# Nanobody changes against a Staphylococcaceae XRE-family regulator

The target was a DNA-binding transcriptional regulator from Staphylococcaceae with an XRE-family helix-turn-helix domain.

Target sequence: MESFSNSKLKSNLSIILYHFRIEYNLTRKAMASILSISLNALTSIENGKSTPTLETLYKYALNFDTTISKIIERAENYE

Starting nanobody (VHH): QVQLVESGGGLVQPGGRLRLSCAASGFTGDIGLTQWYRQSPGTERELVAAIASKSPYEDYGDSVKGRFTISRDNAKTTVYLEMNSLKPEDTATYYCSAVGGFRRYWGRGTQVTVSS

In silico complex, binder last:
Amino acid sequence: MESFSNSKLKSNLSIILYHFRIEYNLTRKAMASILSISLNALTSIENGKSTPTLETLYKYALNFDTTISKIIERAENYE
Amino acid sequence: QVQLVESGGGLVQPGGRLRLSCAASGFTGDIGLTQWYRQSPGTERELVAAIASKSPYEDYGDSVKGRFTISRDNAKTTVYLEMNSLKPEDTATYYCSAVGGFRRYWGRGTQVTVSS
């Protein structure tokens, strides 16, 4: 069950959130504006350089009709 | 069941005005982002406008800037596209789209025809 590493989760989150933005047909600038985070912060998250905070994940959930648990579930199950 | 239903299309003369509506149901919680797309036969769907419900974000395709306005009602269950100064080039099927649970949903579309 817990064969999933922290670095794997971080990488999967970056991929899931990148594809989420592409699915919406949004630029990074537009997504950063919607989430009320800096462009640098979004870029770092999507490039896998930083782990999104719980507050940042909440902003995704709030703005895009999902939940933090569903985002994490998707990242944990990403292949 | 997630549903998006467009309405308000029709036939208008060049320079005319139409207001499209997109009514959403079946989403858990608020819709976060709604987009209008349009498509003419033989072309790809084109983004027309977008509006967020939880931030002041809105945006428009270059070809409609200054002529179209996207807006949301007070209950945020319906999104509108106000189309002014309509041109024959605006003739298309207009679709609303929204995302929930990492899936994109589409309405059936409403036809807008601008013809003299």

The site was mostly helical, including target F20, E23, Y24, I34, L62 to F64, K70 and R74, with D65 and T66 in a loop. Numbering is sequential along each chain, not an antibody scheme.

All structures and outcomes here came from computation, not from an assay. Each step changed the binder and was compared with the reference, the best design up to that point.

## G29N + G100R

With G29N + G100R in place, predicted binding rose, giving a new reference. In CDR3, G100 had only grazed target F64 and D65, whereas R100 packed against D65, plausibly favored by opposite charge. N29 in CDR1 made no steady contact. Framework Y37 gained a hydrogen bond to target N25, while G101 lost its backbone bond to D65.

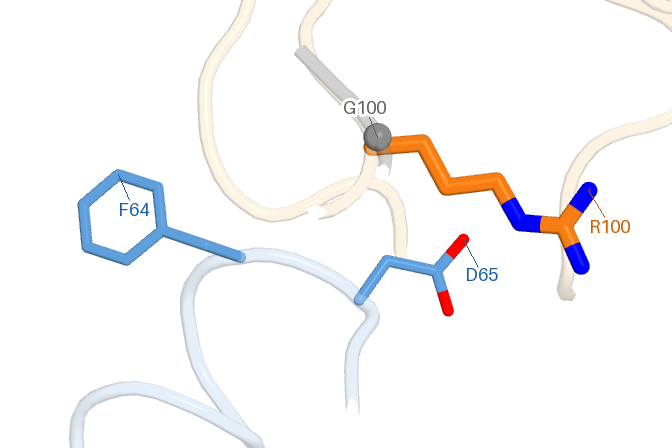
G100R beside target F64 and D65, with the old side chain gray, the new one orange and target residues blue. Each close-up shows one of several predicted models, with close polar atoms joined by dashes; only those that persist from model to model count as bonds in the text.

## Y57V + V99M + R104Y

Introducing Y57V + V99M + R104Y sharply lowered predicted affinity and left no reliable pose. Y57 in CDR2 had covered target L26, A30 and I34. In CDR3, V99 had rested on target Y24 and F64, and R104 had bonded to the backbone of target E23. Any of the three changes could have been responsible.

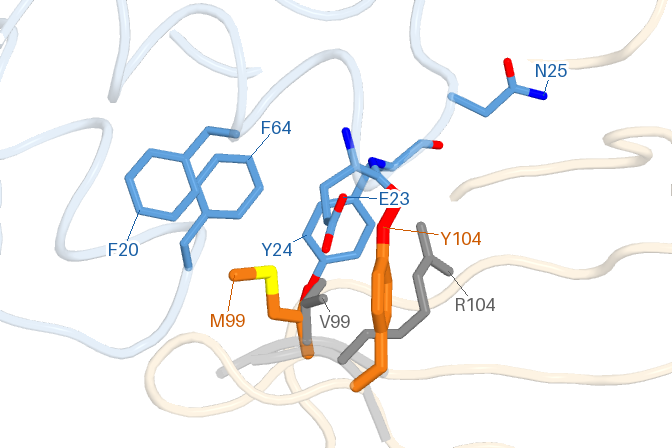
V99M + R104Y with target F20, E23, Y24, N25 and F64.

## G32D + Y57L

With G32D + Y57L included, the binder was predicted to fall far behind, with no dependable placement. G32 in CDR1 had only brushed target N63. Aspartate there may have been repelled by target D65, and leucine may have covered the hydrophobic patch less well than Y57.

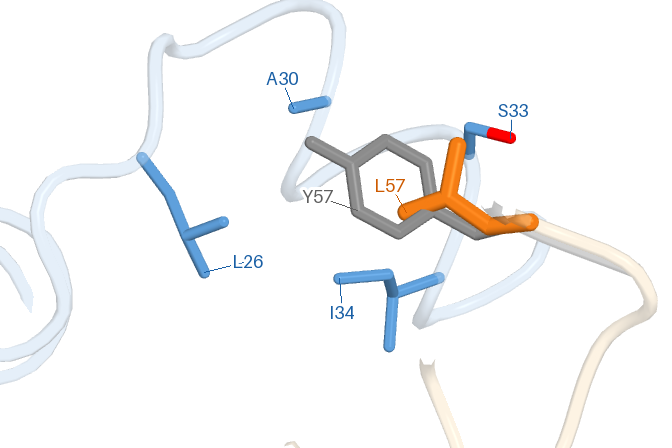
Y57L laid onto the earlier pose, with target L26, A30, S33 and I34.

## G32R + G101D

G32R + G101D yielded a tighter predicted binder, which became the reference. R32 formed a salt bridge with target D65, packed on N63 and bonded to the L62 backbone. D101 kept the glycine's backbone bond to target F64 and added one to D65, a hydrogen bond to T66 and a salt bridge with K70. Both charges met opposite partners, so either could have helped.

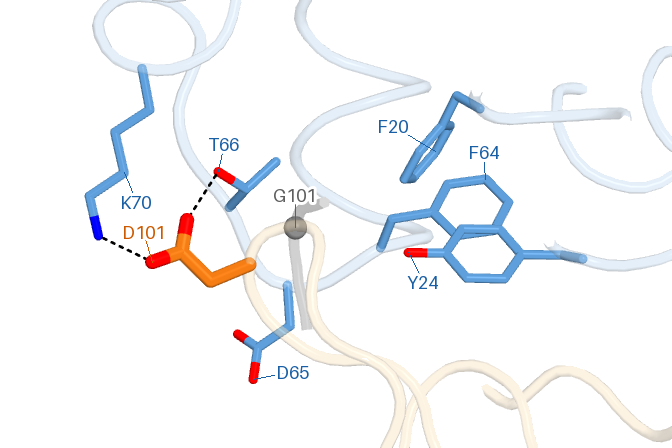
G101D with target F20, Y24, F64, D65, T66 and K70.

## N29D + Y57K

With N29D + Y57K, predicted binding fell steeply and the pose became uncertain. In the reference, N29 hydrogen-bonded to target D65, so aspartate probably set like charges together. Lysine replaced the ring on target A30 and I34 with a flexible, charged chain.

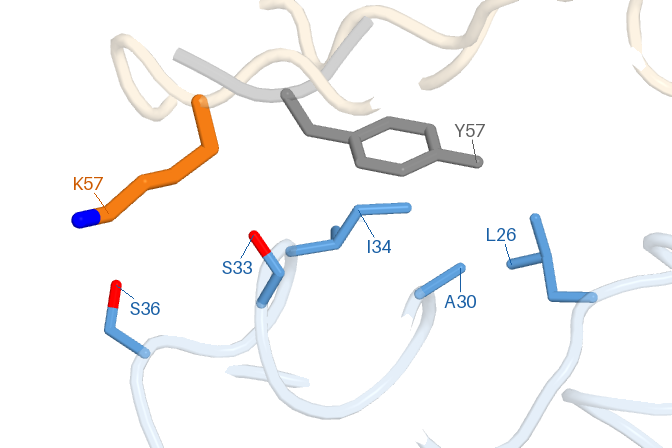
Y57K with target L26, A30, S33, I34 and S36.

## F102H

Introducing F102H alone greatly lowered predicted affinity, and no trustworthy pose emerged. F102 in CDR3 had nestled among target F20, T66, I71 and R74. The smaller, more polar histidine ring probably suited this largely hydrophobic pocket poorly.

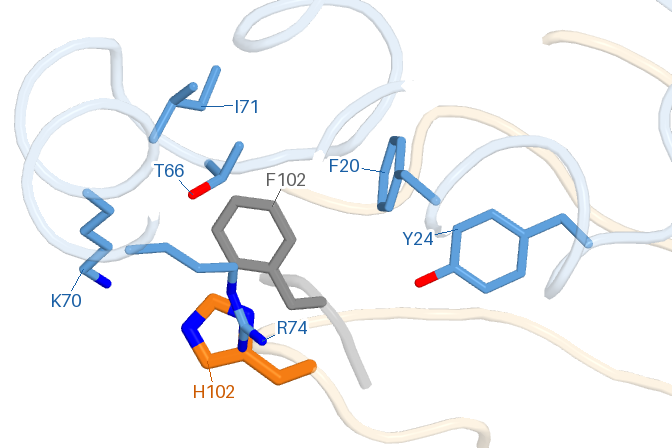
F102H laid onto the earlier pose, with target F20, Y24, T66, K70, I71 and R74.

## R32Y

Carrying R32Y, the binder was expected to underperform the reference by a wide margin. Tyrosine only skimmed target L62 to D65, giving up the arginine's salt bridge and hydrogen bond. D101 also lost its backbone bond to D65. A neutral ring apparently could not replace a long, positive side chain here.

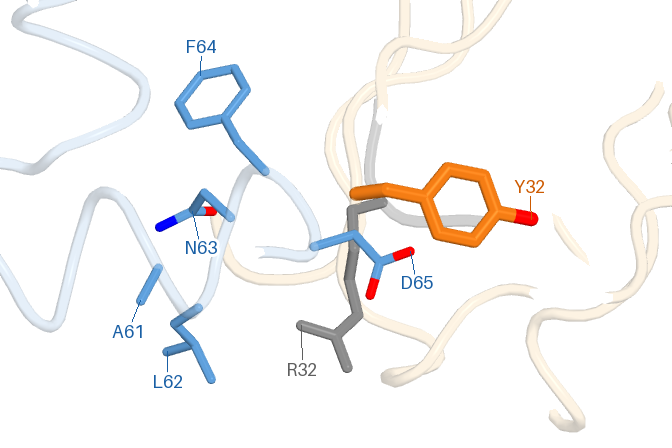
R32Y with target A61, L62, N63, F64 and D65.

## V99P

V99P gave a tighter modelled binder and was carried forward. Proline packed on target Y24 and F64, as valine had. The differences lay elsewhere: binder F27, T28 and N29 gained contacts with target D65, while R32 and S55 each lost a hydrogen bond. Proline may have stiffened CDR3 in a way that seated CDR1 better.

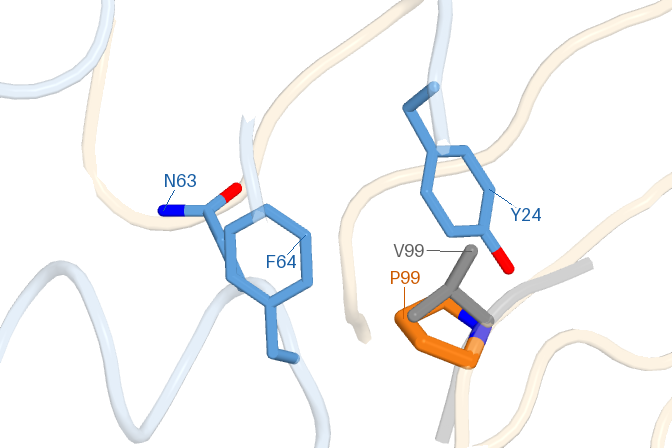
V99P with target Y24, N63 and F64.

## R32Y + S97V + P99K

With R32Y + S97V + P99K, predicted binding dropped far below the reference, without a credible pose. R32 had packed on target N63 and D65, and S97 had scarcely reached Y24. Lysine introduced a charge where P99 had met two aromatic rings. R32Y had already been costly alone, so the other changes could not be judged.

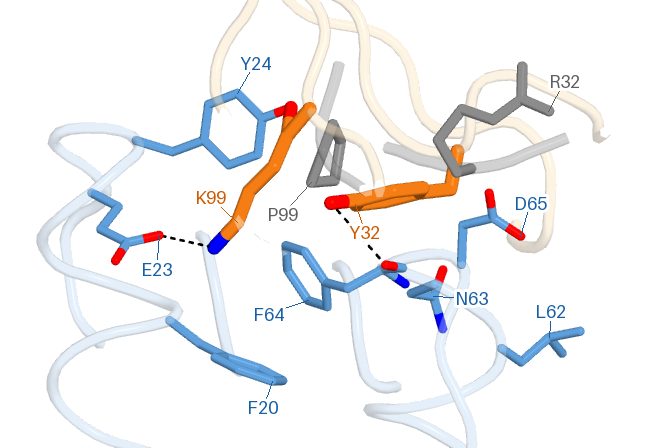
R32Y + P99K with target F20, E23, Y24 and L62 to D65.

## K54R + F102L + R104K

Introducing K54R + F102L + R104K cut predicted affinity substantially. R54 lost the lysine's contact with target L62. L102 still touched target F20 and K70 but traded R74 for T66, perhaps underfilling the pocket. K104 kept the bond to the target E23 backbone. Binder F27 to N29 also lost their recently gained contacts with D65.

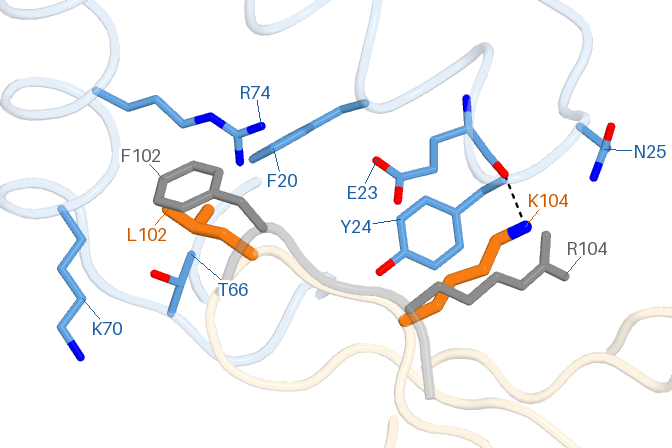
F102L + R104K with target F20, E23, Y24, N25, T66, K70 and R74.

## S53V + K54A

With S53V + K54A included, the binder was predicted to outbind the reference, and it took that role. In CDR2, V53 kept the serine's backbone bond to target N63 and added packing on L62 and N63. A54 barely reached L62. Valine's added nonpolar surface may have outweighed the lost lysine contact, though neither change was tested alone.

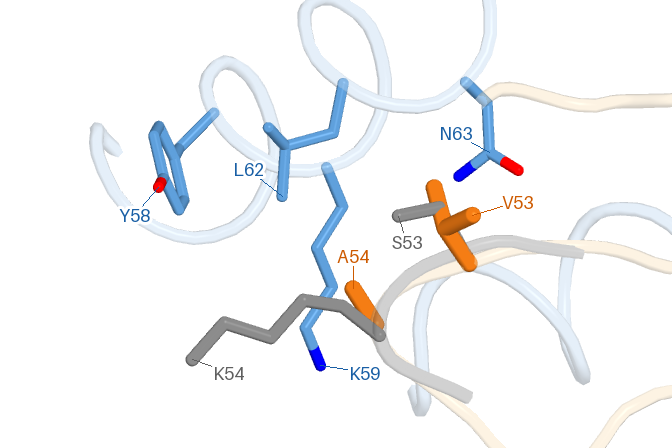
S53V + K54A with target Y58, K59, L62 and N63.

## P99I + R104M

P99I + R104M yielded a looser predicted binder. I99 still lay on target Y24 and F64. M104 kept the packing on Y24 but had no side-chain donor for the target E23 backbone. That missing bond, along with D101's lost backbone bond to D65, may explain the decline.

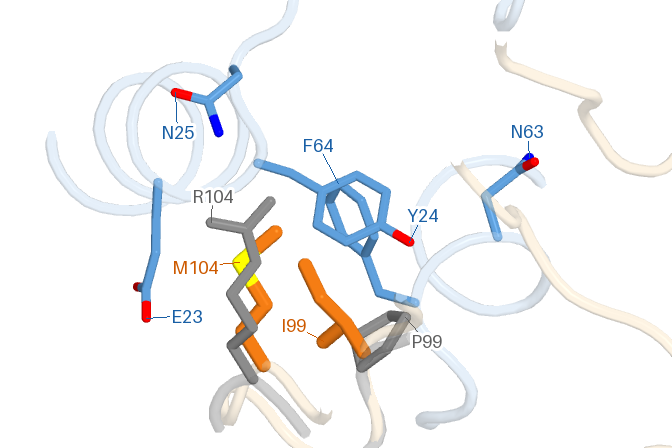
P99I + R104M with target E23, Y24, N25, N63 and F64.

## N29R + L33E

With N29R + L33E, computed binding fell heavily and no pose was convincing. N29 had made two hydrogen bonds to target D65. L33 in CDR1 had packed on target Y24, N63 and F64, with a backbone bond to N63. Burying glutamate against those rings was probably costly, and arginine may not have fitted at 29.

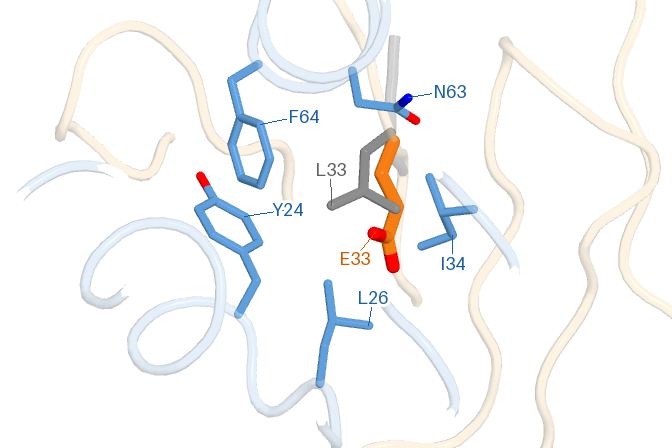
L33E laid onto the earlier pose, with target Y24, L26, I34, N63 and F64.

## P99D + R103Q

Introducing P99D + R103Q greatly reduced predicted affinity. D99 kept the packing on target Y24 and F64 and hydrogen-bonded to Y24, but D101 lost its backbone bond to F64. Position 103 went from a marginal contact with Y24 to no steady one. A partly buried charge at 99, or a more negative loop near target D65, may have been unfavorable.

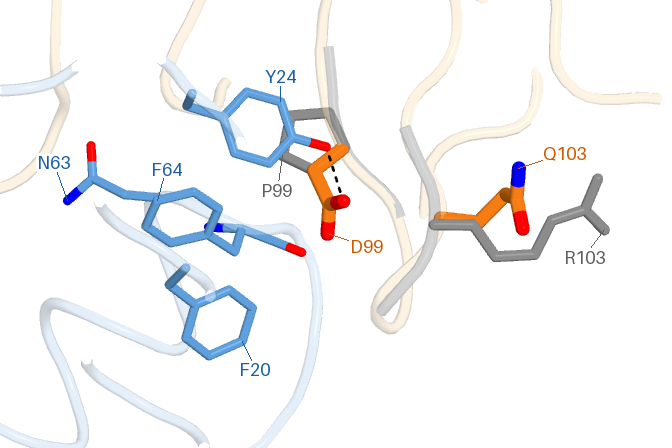
P99D + R103Q with target F20, Y24, N63 and F64.

## V53P + E58I + P99N

Carrying V53P + E58I + P99N, the binder was predicted to outperform the reference and replaced it. N99 retained the packing and hydrogen-bonded to both target Y24 and the F64 backbone. Unlike aspartate, its neutral amide could donate as well as accept. P53 kept the packing on target L62 and N63 but lost a backbone bond, and binder position 58 made no steady contact either way. N99 was a plausible but unproven source of the gain.

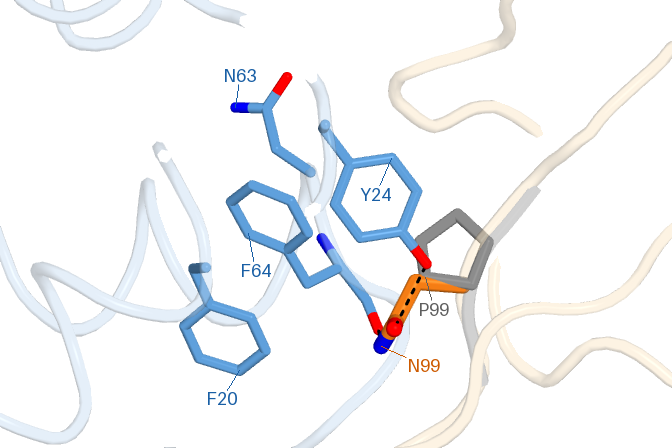
P99N with target F20, Y24, N63 and F64.

## N99W + F102Y

N99W + F102Y produced a much looser modelled binder. W99 lay on target E23 and Y24, losing F64 and both hydrogen bonds. Y102 kept target F20 and R74 but exchanged K70 and I71 for I16. R100 also lost a salt bridge with target D65. The added bulk probably displaced CDR3.

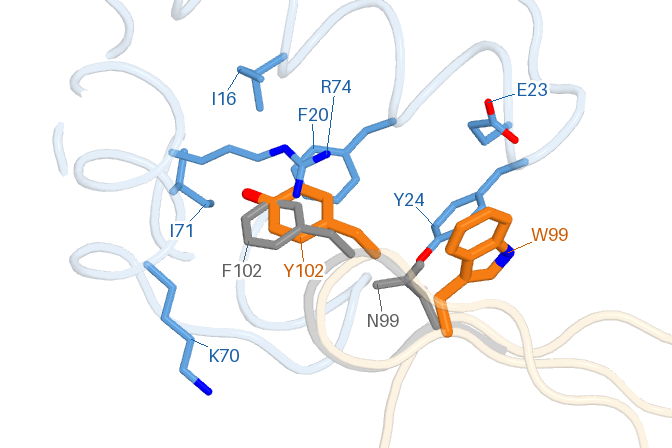
N99W + F102Y with target I16, F20, E23, Y24, K70, I71 and R74.

## Q35D + Y57F

With Q35D + Y57F, predicted binding fell sharply. The shorter D35 in CDR1 still touched target Y24 but could not donate the glutamine's hydrogen bond to its backbone. F57 kept target A30 and I34 but lost S33. Binder N29 and N99 lost hydrogen bonds too, suggesting a wider disturbance.

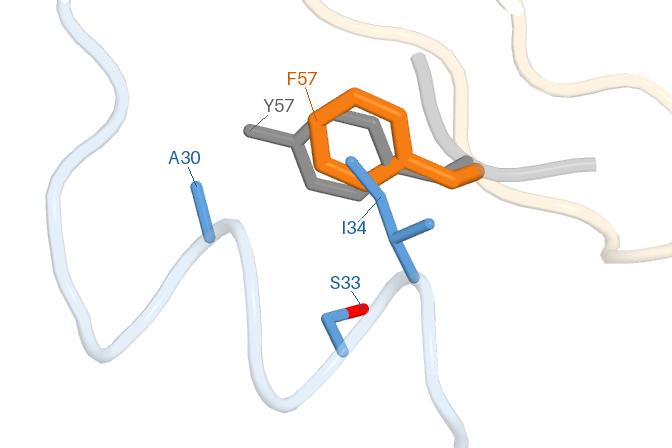
Y57F with target A30, S33 and I34.

## N99T

Introducing N99T lowered predicted affinity. Threonine still packed on target Y24 and F64 and bonded to Y24, but missed the F64 backbone. New hydrogen bonds from binder N29 and A98 did not make up for it, suggesting that asparagine's longer reach mattered.

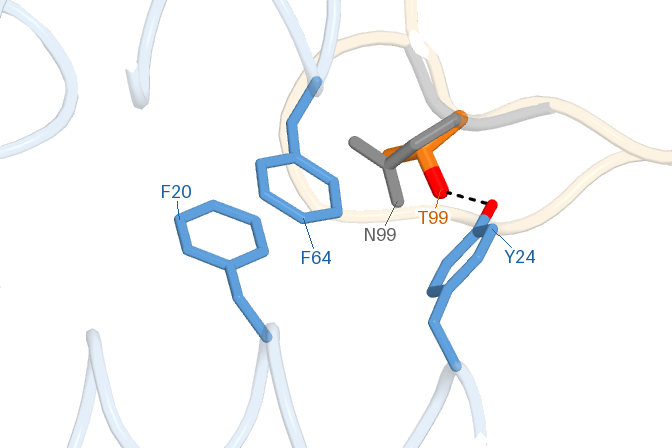
N99T with target F20, Y24 and F64.

## What the predictions favor

The best design came from the V53P + E58I + P99N step. Relative to the start it carried G29N + G32R + S53P + K54A + E58I + V99N + G100R + G101D, with a confidently modelled interface and far better predicted binding.

Final sequence: QVQLVESGGGLVQPGGRLRLSCAASGFTNDIRLTQWYRQSPGTERELVAAIAPASPYIDYGDSVKGRFTISRDNAKTTVYLEMNSLKPEDTATYYCSANRDFRRYWGRGTQVTVSS

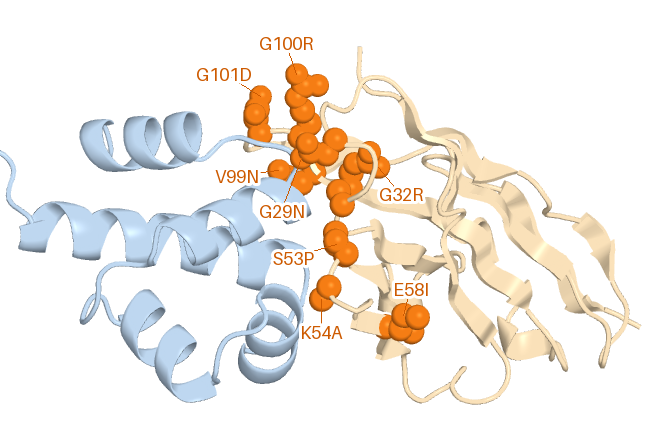
The final complex, with the target pale blue, the binder pale orange and side chains that differ from the start as orange spheres.

The predictions favored nonpolar packing on this target's hydrophobic patches: binder F102 against target F20 and I71, L33 against Y24 and F64, and Y57 against A30 and I34. Every variant replacing one of these did far worse, although only position 102 was changed alone.

Around the target's loop they favored complementary polar groups, with binder N29 and R100 at D65, and D101 at T66 and K70. Arginine was preferred to tyrosine at 32, though it was not among the final design's main contacts. Position 99 suited a compact, neutral residue, with asparagine able to bridge target Y24 and F64. Binder Q35 and R104 supplied donors to the target backbone, and a small nonpolar residue at 53 covered target L62.

The predictions argued against histidine at 102 and, on evidence from combined changes, against acids at 29, 32, 33 and 35, charge or bulk at 99, and losing the tyrosine at 57.